Side-chain swaps in a nanobody designed against galactoside O-acetyltransferase

The starting design is a 126-residue nanobody that rests its CDR2 and CDR3 loops on a patch of strands and loops in a bacterial galactoside O-acetyltransferase. Every structure and binding effect described here is computed, not measured.

Target sequence: MGLNCRVNGPLKIGNDVMIGPDVMIFTQNHKHDRLDIPMRLQTDPKRPVVIEDDVWIGARVIVLPGVTIHKGAIVGAGAVVTKDVPEYAIVGGNPAKVIKYRDGRKV

Starting nanobody: QVQLQESGGGLVMTGGSLRLSCAVSGRISDDYVFAWFRQAPGKEREFVSGMSWDLGATYSADSVKDRFTISRDKTKNTVYLQMNSLKPEDTAVYYCAANELDLKFKLPKPSKYAYWGQGTQVTVSS

Computed backbone of the complex, before any changes:
């Protein structure tokens, strides 16, 4: 885990995972569907993040609740991961999109 | 095919800084990964820091992650290692290495790299 990595809630990390500095991983959002009580008193269930084997996460990446980053994926620096990352995918941007696959699949 | 040439090594006092350069010749595709390895006398070659060429993803060994920063300049086809707060245990020959990403590539494993420079000596004195 890199410098200043912040993890809030349940996280499963596989083998040979490389995480760059300043990565933030979130497992919970506050609910906001009740207007008669403050948002801080409305909580969602925790949504675990799963990072499978051989994943490489670049610096300053943000991972949102409930995301699975599948085996062999690479997340480019500064990406915001809002959805699952497919096996062997290379993703980047905000929100992160698949740029290519390490195994030659078409995007 | 790429060829790699390191420079910037030398003698430095404990606490000092050096910046290593790895000049890359040949065509660099978006899939290239570059890494710095080092080898002290009598020890195995060890991973220092690596990065993807296009994506800018970086990772550094725990022993150096607070002090060393890998970067690159695409216009000069050069990879750098900024080394700060140097310690005597950082004394080693530093090598630049490269490979394209494939399904079996592992960033810290020297056997996964096809291209190597000849190395540059870094000596940190007390």
């Amino acid at each position: 885990m890199g410098l200043n990595c912040r993890v809030n809630g349940p996280l499963k990390i596989g083998n040979d995972v490389m995480i760059g500095p300043d990565v933030m991983i979130f497992t919970q959002n506050h609910k906001h569907d009740r207007l008669d009580i403050p948002m801080r008193l409305q909580t969602d269930p925790k949504r675990p993040v799963v990072i499978e084997d051989d994943v490489w996460i670049g610096a300053r990446v943000i991972v949102l609740p409930g995301v699975t980053i599948h085996k062999g994926a690479i997340v480019g620096a500064g990406a915001v991961v809002t959805k699952d990352v497919p096996e062997y995918a290379i993703v980047g941007g905000n929100p992160a999109k698949v740029i290519k696959y390490r195994d030659g699949r078409k995007v | 095919q790429v060829q790699l040439q390191e420079s910037g090594g030398g003698l430095v006092m404990t606490g000092g800084s050096l910046r290593l350069s790895c000049a890359v010749s040949g065509r660099i595709s978006d899939d290239y990964v570059f890494a710095w390895f080092r080898q002290a006398p009598g020890k195995e070659r060890e991973f220092v820091s690596g990065m993807s060429w296009d994506l800018g993803a970086t990772y550094s060994a725990d022993s150096v992650k607070d002090r060393f920063t890998i970067s690159r300049d695409k216009t000069k086809n050069t990879v750098y290692l900024q080394m700060n707060s140097l310690k005597p245990e950082d004394t080693a020959v530093y090598y630049c290495a490269a490979n394209e990403l494939d399904l079996k590539f592992k960033l810290p494993k020297p056997s996964k790299y096809a291209y190597w420079g000849q190395g540059t000596q870094v000596t940190v004195s007390s």

Residues are numbered sequentially along each chain, not by an antibody scheme. The binder's V33, S52, A57 and L107 gather around target W56, to which binder T58 makes a backbone hydrogen bond. Binder Y59 and L107 cover target M18, binder L55 meets target G76 and I90, and binder L101 meets target I74. Salt bridges join binder D31 to target K100 and binder K106 to target D54. This design is the first lead.

The first mutant, G50S, alters a CDR2 glycine that only grazes target W56. Its predicted affinity sinks below that of the current lead. No reliable pose emerges, so the cause is uncertain, but there may be little room for a side chain here.

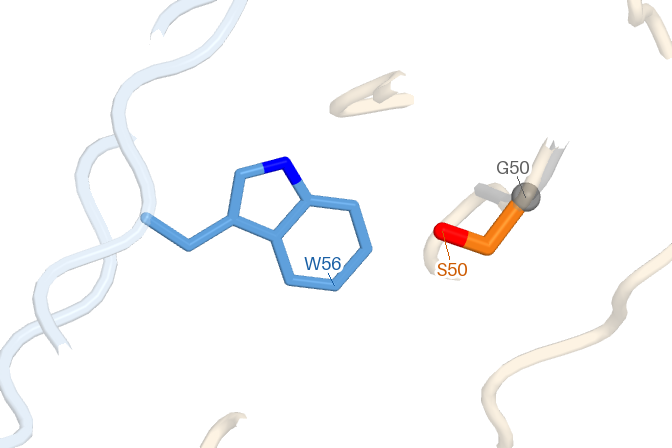
G50S laid onto the earlier design's pose near target W56, with the old residue in gray, the new in orange and the target in blue. Only one of the repeated predictions is pictured each time, with dashes for its possible hydrogen bonds; the text goes by what most predictions agree on, which may be fewer bonds.

F105Q replaces a CDR3 phenylalanine in marginal contact with target R102. With this swap, the complex is expected to form less readily. The mutant cannot be placed with confidence. Since the ring hardly meets the target, it may instead help CDR3 hold its shape.

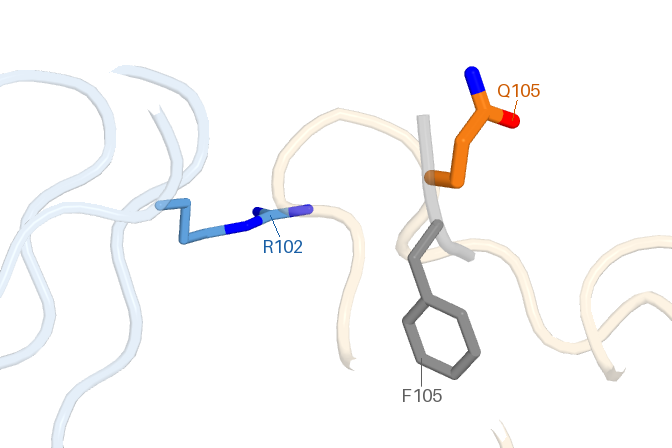
F105Q overlaid on the earlier design's pose, with target R102.

M51L changes a CDR2 methionine that just brushes target W56. The mutant is predicted to bind about as strongly as before, and the swap is not kept. Leucine is equally peripheral, which probably explains the tolerance, and a new contact between binder Y59 and target W56 brings no evident benefit.

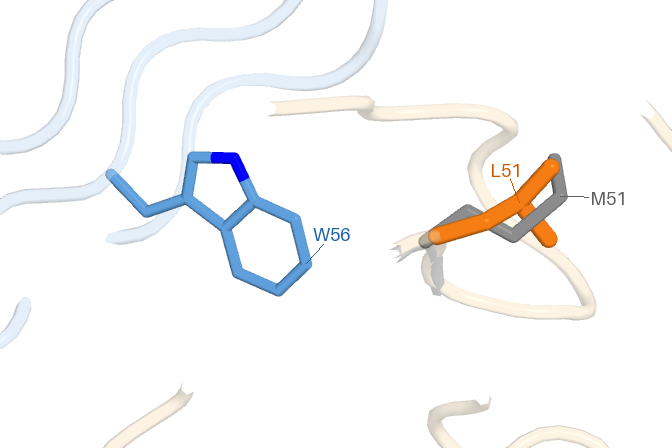
M51L beside target W56.

S52Y puts an aromatic ring in place of a CDR2 serine that lies against target W56. Computed binding improves, and this mutant becomes the current lead. The tyrosine keeps the W56 contact and reaches target I90, while binder L55 trades target I90 for I99. The larger side chain probably covers hydrophobic surface that serine is too short to reach.

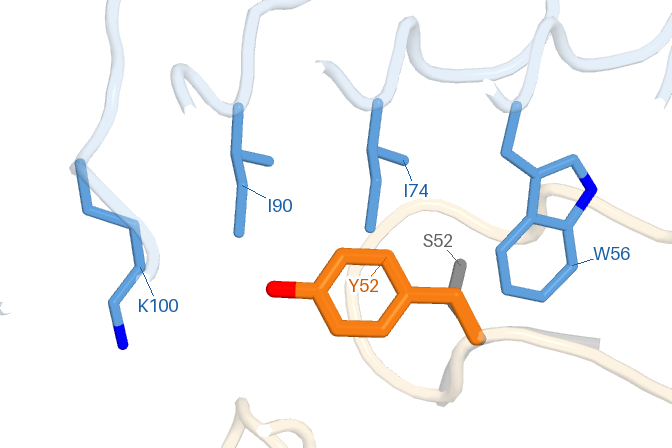
S52Y among target W56, I74, I90 and K100.

L103E introduces a charge at a CDR3 leucine touching target Y88, R102 and D103. Predicted affinity rises above that of the current lead, and the swap is carried forward with S52Y. Glutamate stays against Y88 and D103 but leaves R102, which gains a backbone hydrogen bond from binder F105. That bond may account for the gain. A negative charge may also suit the nearby arginine, although no salt bridge appears.

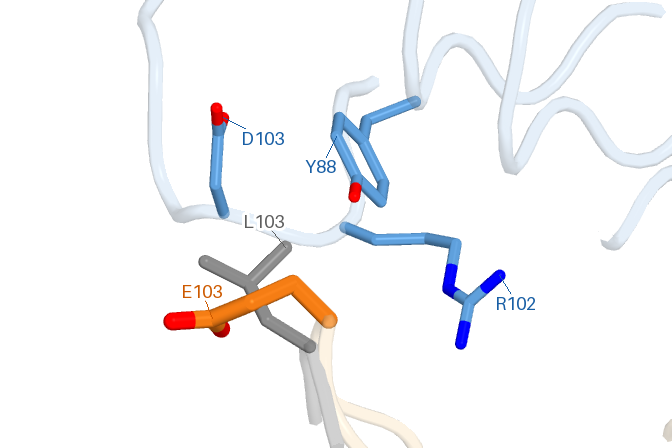
L103E with target Y88, R102 and D103.

G50R places a long, charged side chain on the binder glycine at the fringe of target W56. The modelled complex forms far less readily than that of the S52Y/L103E lead. No dependable pose is found. With serine also unfavorable, crowding is a plausible cause, and arginine would aggravate it.

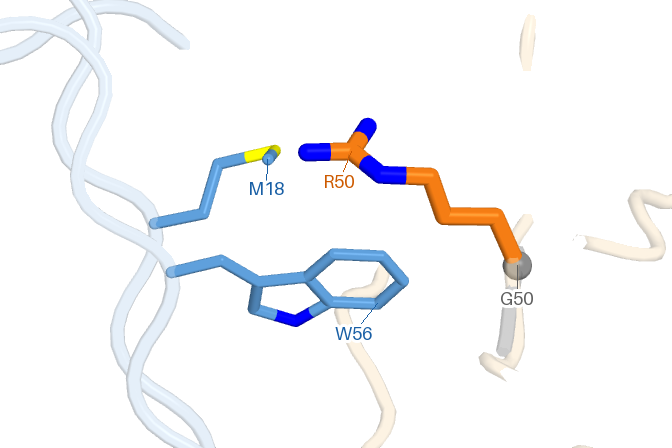
G50R superimposed on the earlier design's pose, with target M18 and W56.

Y59Q exchanges the CDR2 tyrosine resting on target M18 for a polar amide. Following this swap, the nanobody is predicted to bind much more weakly. Its placement on the target becomes uncertain. Aromatic rings pair well with methionine, and glutamine probably cannot supply the same broad nonpolar face.

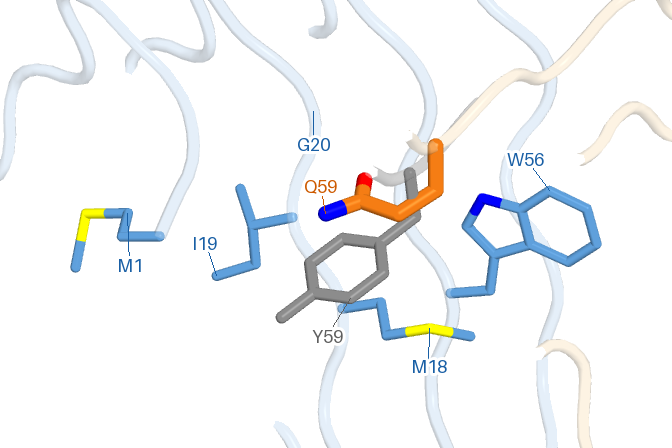
Y59Q near target M1, M18, I19, G20 and W56.

D54E lengthens the binder's own D54, a CDR2 residue with no persistent target contact. Predicted binding remains comparable, and the lead keeps its aspartate. Glutamate finds no steady partner either, as might be expected of a swap that preserves charge outside the contact surface.

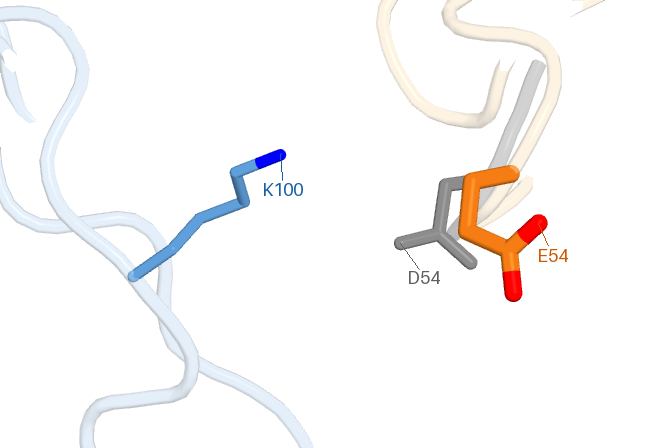
Binder swap D54E, shown with target K100.

E103N substitutes a shorter, neutral residue for the binder glutamate lying against target Y88 and D103. Computed affinity falls below that of the current lead. Asparagine touches both residues and also target R102, just as leucine did. Both are less favorable than glutamate, which suggests that charge or loop geometry matters more here than direct packing against the arginine.

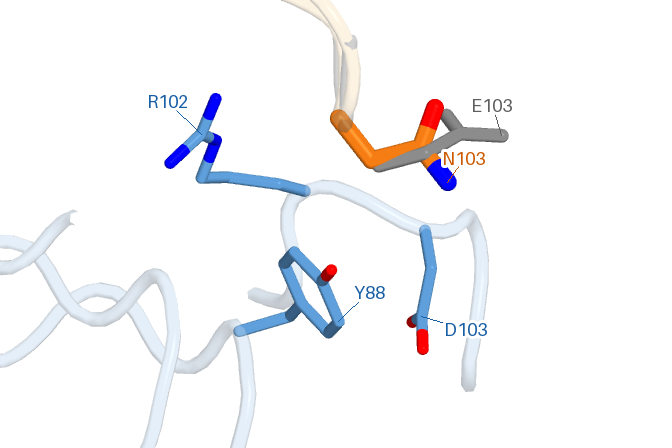
E103N with target Y88, R102 and D103.

A57I enlarges a CDR2 alanine that contacts target W56. The complex is predicted to form more readily, making S52Y/L103E/A57I the current lead. Isoleucine retains W56 and adds target G58, I74, G76 and A77, and binder Y59 now reaches W56 too. In exchange, binder V33 leaves W56, and binder L55 loses both its contact with G76 and a backbone hydrogen bond to A77. The branched side chain seems to fill a shallow hollow lined by small and nonpolar residues well enough to outweigh those losses.

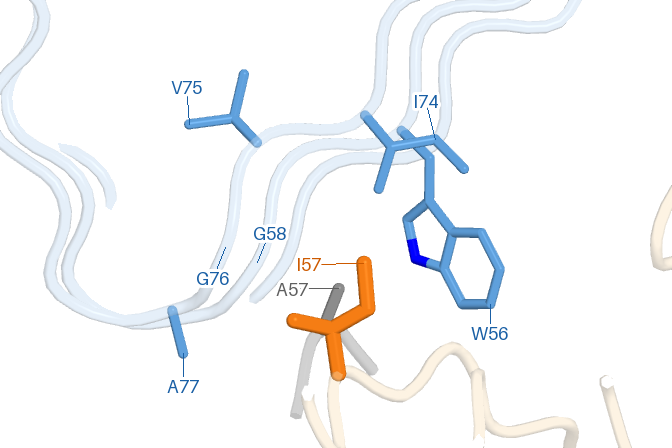
A57I among target W56, G58, I74, V75, G76 and A77.

K106Y replaces the CDR3 lysine that lies against target D54 and forms a salt bridge with it. This mutant is expected to bind more weakly. Tyrosine settles on target D16 and M18 instead, and that packing apparently does not repay the loss of the charge pair.

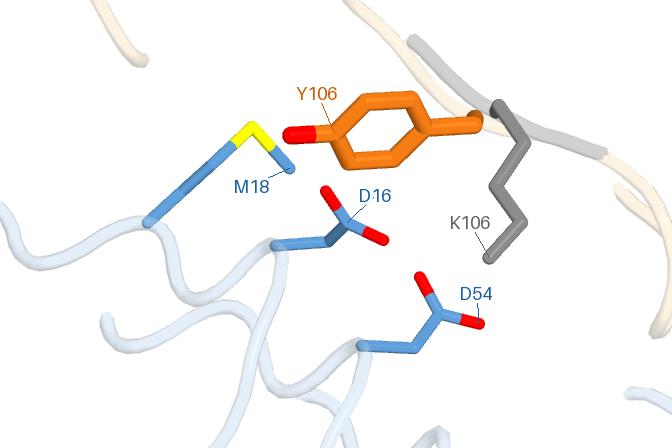
K106Y with target D16, M18 and D54.

Y52M trades the binder tyrosine spanning target W56 and I90 for a flexible, nonpolar chain. Modelled binding is little changed, and tyrosine stays in the lead. Methionine holds on to W56 and meets target I74 in place of I90. The advantage over serine therefore seems to come from hydrophobic bulk, with no strict need for a ring or a hydroxyl.

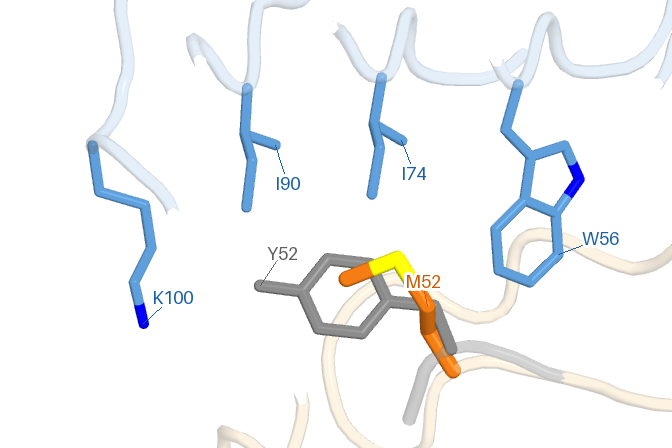
Y52M among target W56, I74, I90 and K100.

I57Y brings a phenol ring to the binder position where isoleucine touches target W56, G58, I74, G76 and A77. Predicted affinity drops far below that of the current lead. Tyrosine keeps only G76, and target W56 loses both its packing with binder Y52 and its backbone hydrogen bond from binder T58. The rigid ring probably fits the hollow poorly and pushes CDR2 out of place.

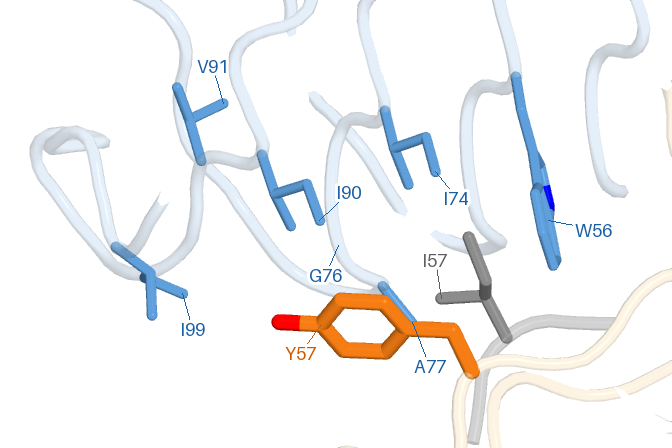
I57Y with target W56, I74, G76, A77, I90, V91 and I99.

I57W puts an indole in place of the same isoleucine, seated between target W56 and the stretch from I74 to A77. The complex is computed to form less readily. Tryptophan retains target I74 and G76 and extends to I90 and I99, but it leaves W56, and the hydrogen bond from binder T58 is again lost. Its added hydrophobic contacts may explain why the penalty is smaller than for tyrosine.

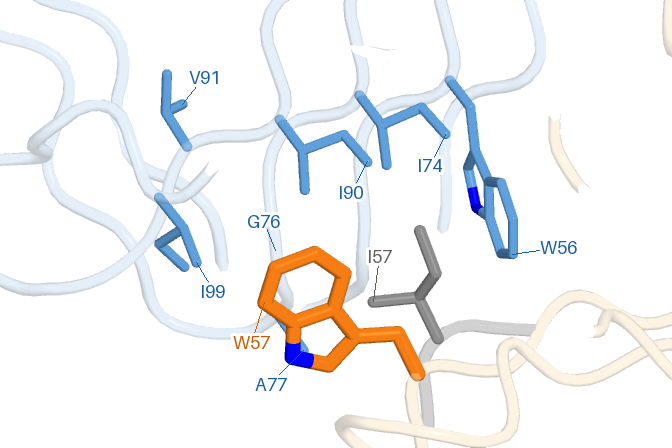
I57W with target W56, I74, G76, A77, I90, V91 and I99.

L107F changes the CDR3 leucine that bridges target M18 and W56. After this swap, the nanobody is predicted to bind far more weakly. Phenylalanine touches the same two residues, so the contacts do not explain the result. A larger, flatter side chain may simply fit the space less well.

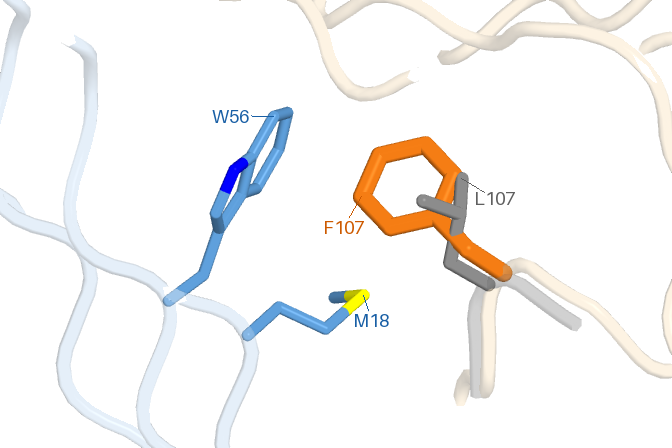
L107F beside target M18 and W56.

I57F sets a plain phenyl ring where the binder's isoleucine meets target W56, G58, I74, G76 and A77. Predicted binding deteriorates sharply. Only I74 and G76 remain in contact, and the hydrogen bond from binder T58 to target W56 disappears. All three aromatic swaps break that bond, pointing to ring shape and bulk, more than tyrosine's hydroxyl, as the likely problem.

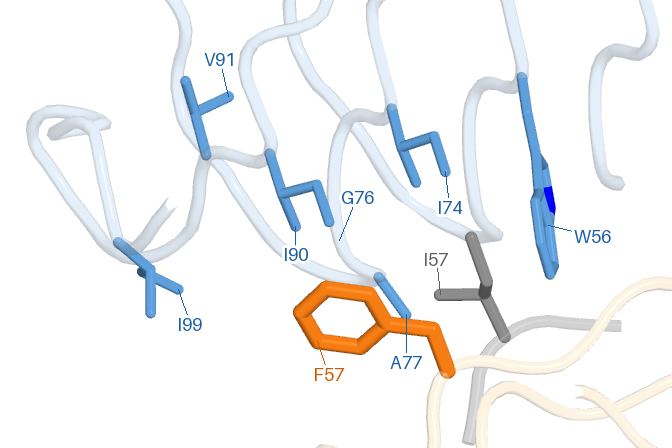
I57F with target W56, I74, G76, A77, I90, V91 and I99.

The best design overall is S52Y/A57I/L103E. Its predicted binding is far better than that of the starting nanobody, and its interface is modelled with moderate confidence.

Final nanobody: QVQLQESGGGLVMTGGSLRLSCAVSGRISDDYVFAWFRQAPGKEREFVSGMYWDLGITYSADSVKDRFTISRDKTKNTVYLQMNSLKPEDTAVYYCAANELDEKFKLPKPSKYAYWGQGTQVTVSS

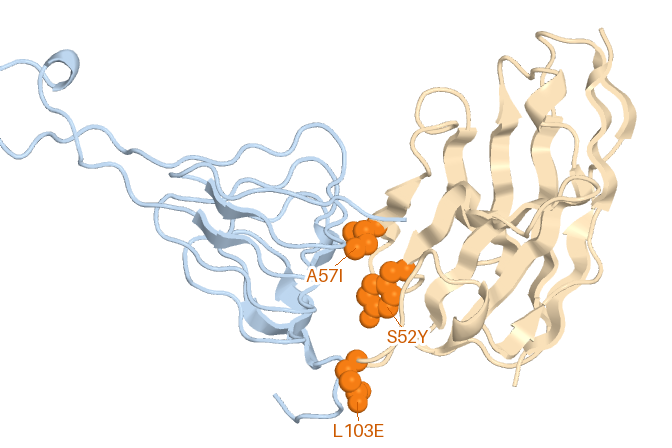
The whole final complex, with the target in pale blue, the binder in pale orange and the side chains changed by S52Y/A57I/L103E as orange spheres.

The predictions favor a binder that surrounds target W56 and its nonpolar neighbors with closely fitted side chains. Binder position 57 does best with a branched aliphatic isoleucine, which reaches target I74, G76 and A77 while preserving the backbone hydrogen bond from binder T58. Position 52 calls for hydrophobic bulk, whether tyrosine or methionine, and target M18 is best covered by tyrosine at 59 and leucine at 107. Around this core, the favored design has lysine at 106 paired with target D54 and glutamate at 103 beside target Y88. It also hydrogen bonds to target R102 through the CDR3 backbone and retains the untested salt bridge from binder D31 to target K100.

The predictions argue against aromatic rings at binder position 57, phenylalanine at 107, tyrosine at 106, asparagine at 103, glutamine in place of the rings at 59 and 105, and serine or arginine in place of G50. Conservative swaps at 51 and 54 make little difference. Added bulk is expected to help where it reaches nonpolar surface while leaving CDR2 seated against target W56.